Scientist: The starting design is a nanobody against an SCP2 domain-containing protein from Candidatus Lokiarchaeota archaeon.

Target: MVVELNMKENEKQNLYETFNAVIESIIKEKKGMKKYETLLNDFDARINMGLQISEDYYFWLNLVGKDGEFELSRGRLDECDLEIKAAPEDLMYFSNGENSVLHMVLKKNQFGDRKLRFSKGTTGYNLGLLLKLPKILVLD

Nanobody: QVQLQESGGGLVQPGGSLRLSCAASGSTSSINMYGWYRQPPGKQREWVATIFGDTLPFYADSVKGRFAISRDNAKNTVYLQMNDLKPEDTAVYYCNAFAGPRKSWGQGTQVTVSS

This is the structural model for those sequences.
Amino acid sequence: MVVELNMKENEKQNLYETFNAVIESIIKEKKGMKKYETLLNDFDARINMGLQISEDYYFWLNLVGKDGEFELSRGRLDECDLEIKAAPEDLMYFSNGENSVLHMVLKKNQFGDRKLRFSKGTTGYNLGLLLKLPKILVLD
Amino acid sequence: QVQLQESGGGLVQPGGSLRLSCAASGSTSSINMYGWYRQPPGKQREWVATIFGDTLPFYADSVKGRFAISRDNAKNTVYLQMNDLKPEDTAVYYCNAFAGPRKSWGQGTQVTVSS
Repeated sequence: MVVELNMKENEKQNLYETFNAVIESIIKEKKGMKKYETLLNDFDARINMGLQISEDYYFWLNLVGKDGEFELSRGRLDECDLEIKAAPEDLMYFSNGENSVLHMVLKKNQFGDRKLRFSKGTTGYNLGLLLKLPKILVLD
Repeated sequence: QVQLQESGGGLVQPGGSLRLSCAASGSTSSINMYGWYRQPPGKQREWVATIFGDTLPFYADSVKGRFAISRDNAKNTVYLQMNDLKPEDTAVYYCNAFAGPRKSWGQGTQVTVSS
């Protein structure tokens, strides 16, 4: 069924706005904390975020951080430093602190994939970025 | 502040149905996502369903096809329609809501599925 394979535009926009509001709130809170000041100001990366909607379909967002500014946009960048994939609810509960990193990388989602998956970006592997990203995206 | 109150739990026989409600009050205009969790006897709380906005639902494998989450924004209420209930669905059911990144929990409603 074609309808089963497609996200409607209002669903896409709603999902984007939800994640944008959450990420902006987390970053704003952490900008007020001294321990995150250097991490946030020195963060310079482009992250593709594939939100898994079905076994075969991902809704793509990208997060770009530079000079202490962060912008979440719809779409998958052709060039990126890291790519992550997760079902939307799993990523949200991860960002809220409900699911641990260990839970996310070991447990499977409703589609049979690990809840959180990383892959290198077009610029290669960046272990430092892989370690930094949870500190930026997860509430204390 | 958002406050959540679940209702609609009870005792039901296997194969039966229940509809849970979760009424939100307080600063409800900032709620962007609702979820349902459950805690079976002697087990950890587990995720059941989530709805983003008012039209995009997701479900745990164990309930997919049997449960349906929905939202009525005019009433600030989220629902969980539970069909074809099984003994393993016995749990205290909790709703939660995200207002921005912060989550609020309800106090729970008991669902017991027993022959």

How does it sit?

Colleague: The structures and binding effects here are all computed, not measured. With each chain numbered sequentially, the binder's CDR2 sets F52 among target helix residues, including L15, F19 and M92. CDR1 touches target T18, M92 and Y93. In CDR3, F98 rests on target M92, Y93 and N96, while R102 and K103 pair with target glutamates.

Scientist: The first round combines F52Y, D54G, F98Y and P101N. What happens?

Colleague: F52 and F98 occupy the patches just described, D54 grazes target N14, and P101 meets target I26 and L139. The variant scores far below the start, with no reliable pose. New polar groups may disturb nonpolar packing, but no single mutation can be blamed.

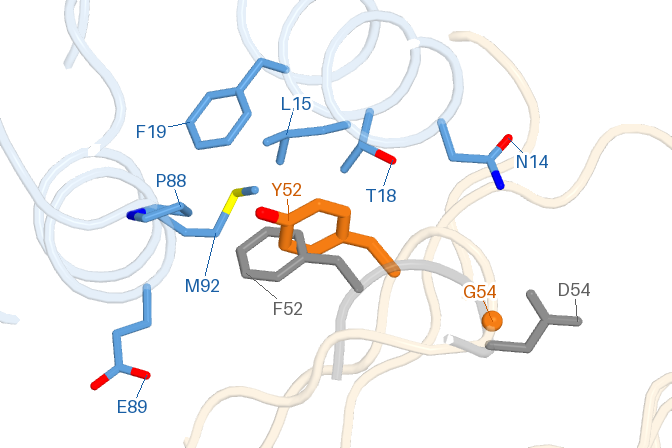
F52Y and D54G near target N14, L15, T18 and E89, with old side chains gray, new ones orange and target residues blue. The close-ups each come from a single predicted structure, whose polar contacts are dashed; the discussion ignores those that don't recur across predictions.

Scientist: What about Y59F in CDR2?

Colleague: Y59 only brushes target Q110. The mutation is predicted to be neutral and is not kept. Phenylalanine is just as peripheral, which suggests the hydroxyl contributes little.

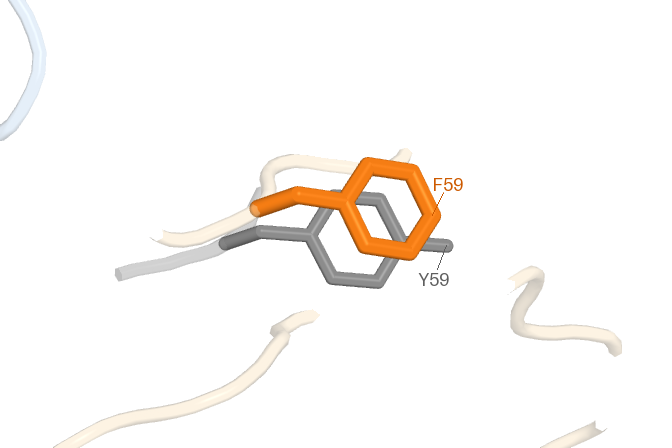
Y59F, with no target residue close enough to be drawn.

Scientist: And F98P?

Colleague: F98 lies against target M92, Y93 and N96. With proline, the nanobody is predicted to bind far more weakly and cannot be placed confidently. Removing the aromatic ring and constraining the backbone could both hurt.

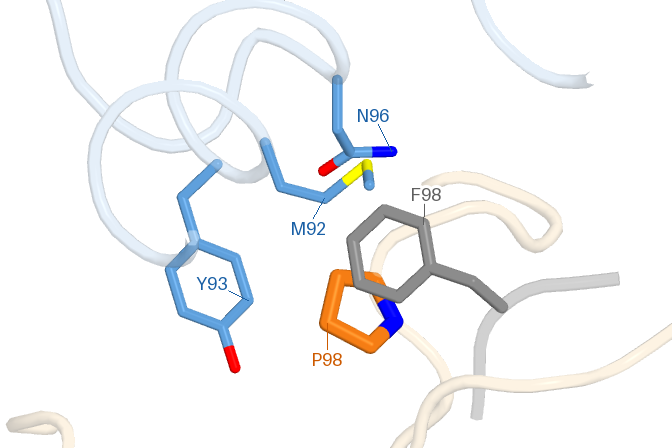
F98P overlaid on the parent's pose, beside target M92, Y93 and N96.

Scientist: What does F58L do in CDR2?

Colleague: F58 contacts target I53, P88 and E89. Leucine scores about level with it, so the parent sequence stays. Of those contacts only P88 remains, implying that the full ring is dispensable here.

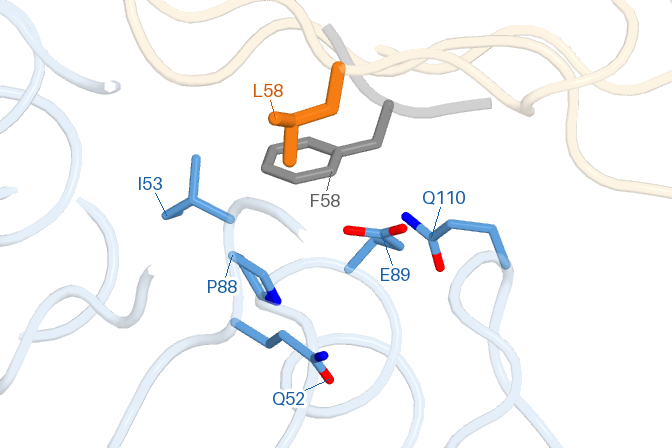
F58L near target I53, P88 and E89.

Scientist: How about N32L, F52L, D54N and F98Y together?

Colleague: N32 in CDR1 touches target T18, D54 skims target N14, and both phenylalanines reach target M92 and its neighbours. The set is predicted to be strongly deleterious, leaving no dependable pose. Losing the ring at 52 could matter, as could F98Y, shared with the first round, but neither is isolated.

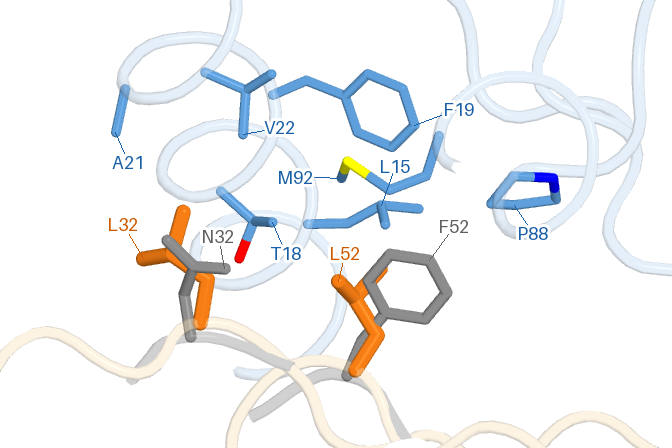
F52L and N32L overlaid on the parent's pose, near target L15, T18, F19 and M92.

Scientist: Suppose CDR2 takes D54E, T55L, L56F and F58S.

Colleague: D54 and T55 lightly touch the target helix around N10 to N14. L56 meets target M7, E11 and L15, and F58 covers target I53, P88 and E89. The combination is predicted to be neutral and is set aside. F56 now contacts target I53 and S58 reaches target Q110, while E54 has no steady partner and L55 stays marginal. The new ring may compensate for the one removed.

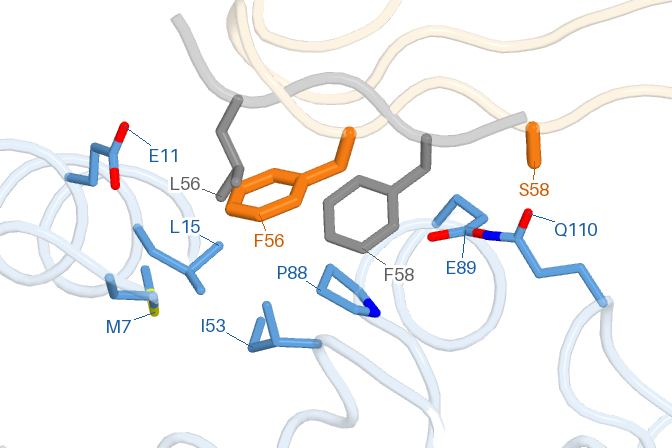
F58S and L56F among target M7, L15, I53, P88 and Q110.

Scientist: What happens with F98W?

Colleague: The phenylalanine sits on target M92, Y93 and N96. With tryptophan, the design is predicted to bind much more tightly and becomes the parent sequence. W98 has the same partners, and binder M33, Y37 and W47 actually lose some packing, so the contacts alone don't explain the gain. Perhaps the larger ring covers this patch more fully.

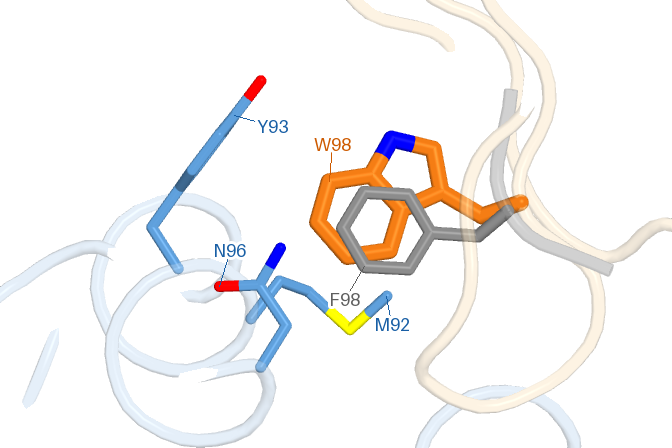
F98W beside target M92, Y93 and N96.

Scientist: On that parent, what does K103N do?

Colleague: K103 leans on target Y93 and forms a salt bridge with target E98. The variant scores below the parent sequence. Asparagine only grazes target N96, and CDR2 loses hydrogen bonds to target N14, though some packing returns elsewhere. A short, neutral side chain probably gives up the lysine's contacts without an adequate replacement.

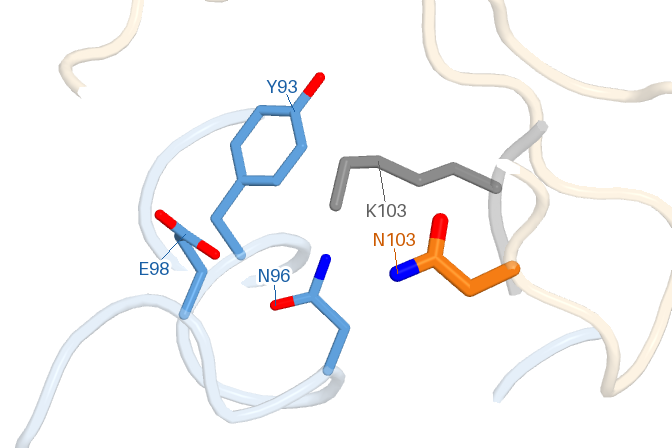
K103N near target Y93, N96 and E98.

Scientist: And P101V, in the same loop?

Colleague: P101 nestles against target V22, S25, I26 and L139. This mutation is predicted to be deleterious. Valine trades target S25 for N96, while binder R102 loses its packing on target L139 and CDR2 its hydrogen bonds to target N14. Proline's rigidity may help position the loop.

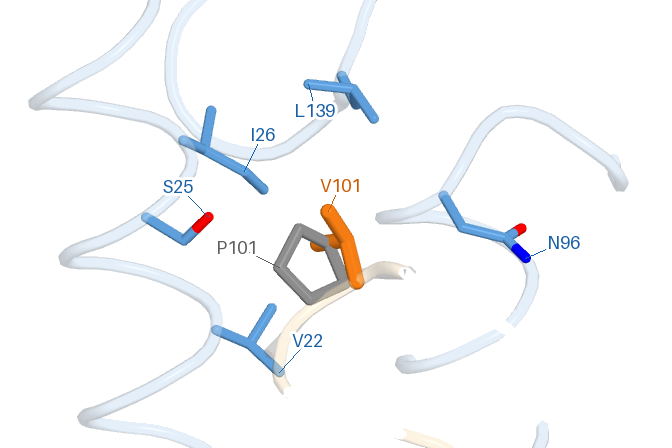
P101V among target V22, S25, I26, N96 and L139.

Scientist: What about its neighbour, with R102N?

Colleague: R102 makes a salt bridge to target E29 and lies along target L139. The variant is predicted to bind far more weakly, and its placement is uncertain. Asparagine lacks both the charge and the reach that those contacts probably require.

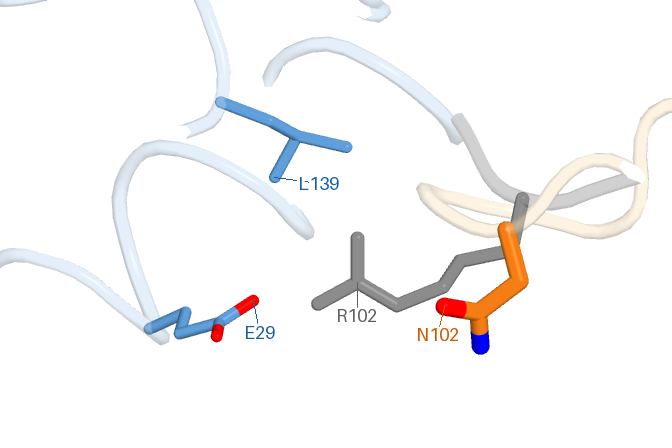
R102N with target E29 and L139.

Scientist: Over in CDR1, how does N32S fare?

Colleague: N32 rests on target T18. Serine scores about the same and is not adopted. It also touches T18, so the amide appears unnecessary.

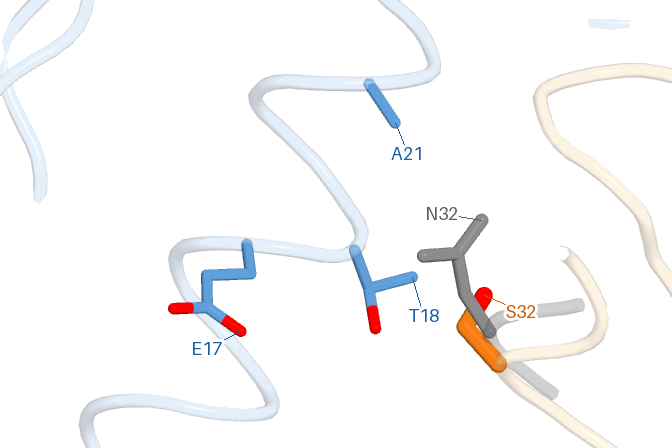
N32S near target E17, T18 and A21.

Scientist: What comes of F52R?

Colleague: In this parent, F52 contacts target L15, T18, P88 and E89. Arginine scores far below it, with no trustworthy pose. Despite the nearby glutamate, a long charged side chain probably suits this largely nonpolar site poorly.

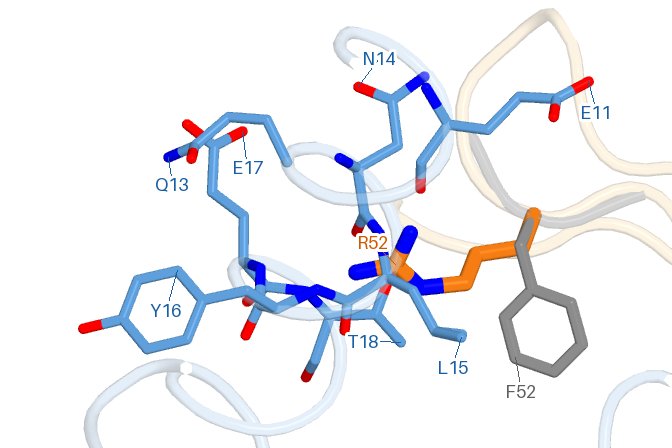
F52R overlaid on the parent's pose, near target E11, N14, L15 and T18.

Scientist: And N32V?

Colleague: Again the asparagine's partner is target T18. Valine is predicted to be beneficial and joins F98W in the parent sequence. It keeps that contact, and binder W47 regains packing on target E89. Since serine makes little difference, valine's compact nonpolar surface may be what helps against the threonine's methyl group.

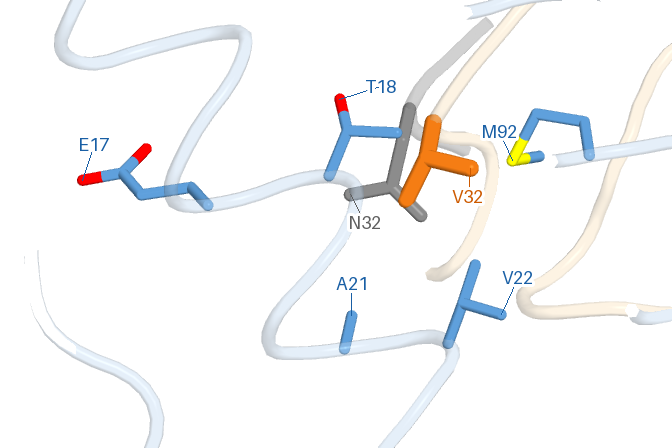
N32V beside target T18, A21 and V22.

Scientist: The next round brings F52Y, D54N, F58L and K103P. What is the result?

Colleague: F52 sits among target L15, T18, F19, P88, E89 and M92. D54 hydrogen-bonds to target N14, F58 meets target I53 and P88, and K103 engages target Y93 and E98. The variant is predicted to bind more tightly, and all four mutations carry forward.

Y52 stays against target L15, T18 and P88 and hydrogen-bonds to the backbone of target E89. N54 only brushes target N14, L58 contacts target I53, and P103 meets target N96. Framework R45 now forms a salt bridge with target E98, which may offset losing the lysine. Credit can't be assigned to one mutation, but F52Y is evidently tolerable in this company, unlike in the first round's combination.

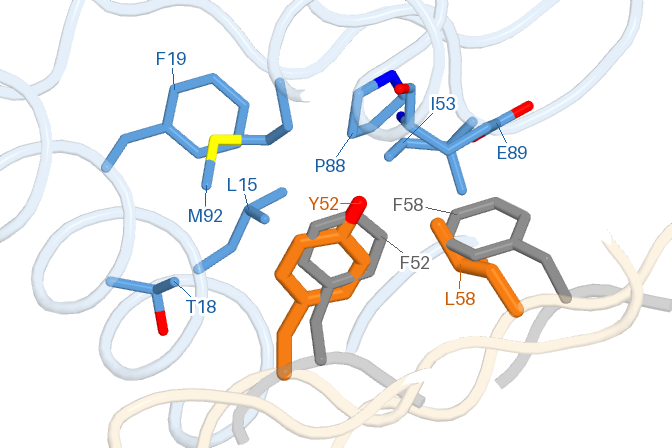
F52Y and F58L among target L15, T18, I53, P88 and E89.

Scientist: From there, what does L58V do?

Colleague: L58 lies against target I53. The mutation is predicted to be strongly deleterious. Valine loses that contact and scarcely reaches target E89, so it is probably too short. Serine is tolerated here in an earlier combination, but there binder F56 covers target I53 instead.

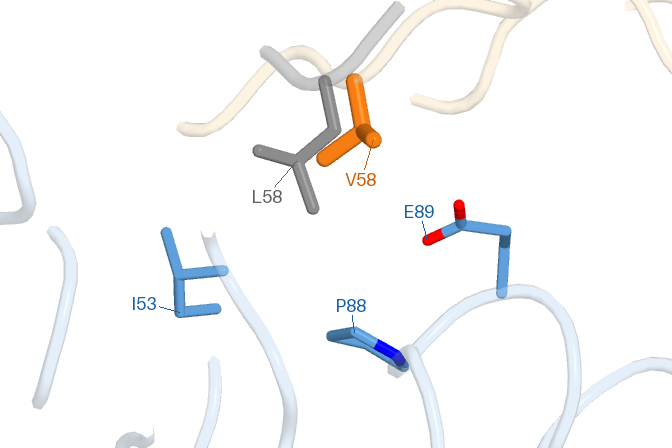
L58V near target I53, P88 and E89.

Scientist: How about G53H in CDR2?

Colleague: G53 makes only glancing contact with target N14 and T18. The variant scores far below the parent sequence. Histidine presses on N14, the pose shifts, and binder P103 loses target N96. There may be too little room for a bulky side chain, or the turn may need glycine's flexibility.

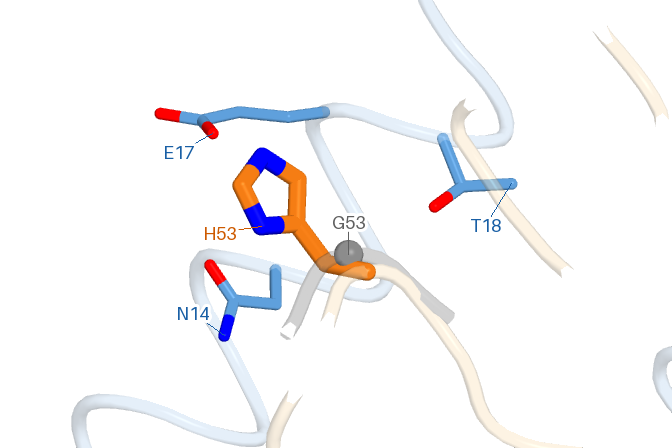
G53H beside target N14, E17 and T18.

Scientist: And Y52I, T55S, L56H and R102H together?

Colleague: Y52 contacts target L15, T18, P88 and the E89 backbone. T55 touches target N10 and hydrogen-bonds to target N14, L56 meets target M7, E11 and L15, and R102 holds target E29 and L139. The variant is predicted to bind much more weakly, and no convincing pose emerges. Losing the aromatic ring and the arginine's charge are plausible causes, though the effects can't be separated.

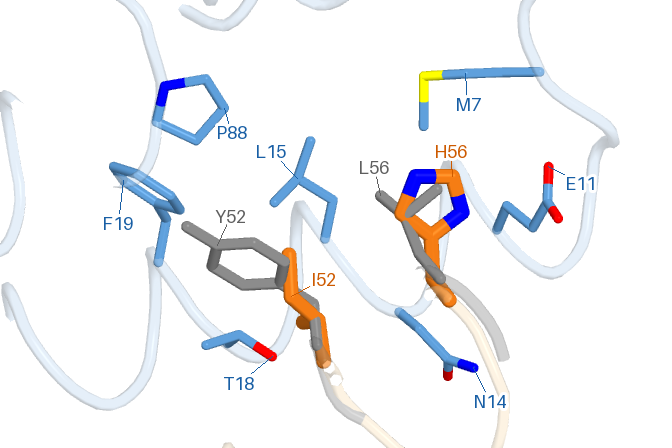
Y52I and L56H overlaid on the parent's pose, near target M7, E11, L15, T18 and P88.

Scientist: Which design comes out best overall?

Colleague: The one carrying N32V, F52Y, D54N, F58L, F98W and K103P. It is predicted to bind far more tightly than the start, with a confidently modelled interface.

Its sequence: QVQLQESGGGLVQPGGSLRLSCAASGSTSSIVMYGWYRQPPGKQREWVATIYGNTLPLYADSVKGRFAISRDNAKNTVYLQMNDLKPEDTAVYYCNAWAGPRPSWGQGTQVTVSS

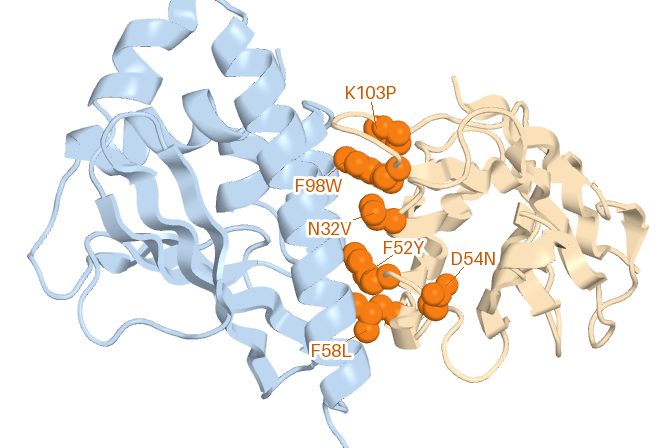
The whole final complex, with the target pale blue, the binder pale orange and side chains that differ from the start as orange spheres.

Scientist: So what does this target want from a binder?

Colleague: The predictions favor two aromatic anchors. One is tryptophan at binder position 98, which ends up against target V22, M92 and N96. The other is phenylalanine or tyrosine at 52, against target L15, T18 and P88. Around them, they favor valine at 32 on target T18, proline at 101 by target I26 and L139, and a nonpolar side chain long enough to reach target I53, such as leucine at 58. Positive charges suit the target's glutamates, with binder R102 facing target E29 and binder K103 or R45 facing target E98.

They disfavor arginine at binder position 52, histidine at 53, proline at 98, valine at 101, asparagine at 102 or 103, and shortening 58 when nothing else covers target I53.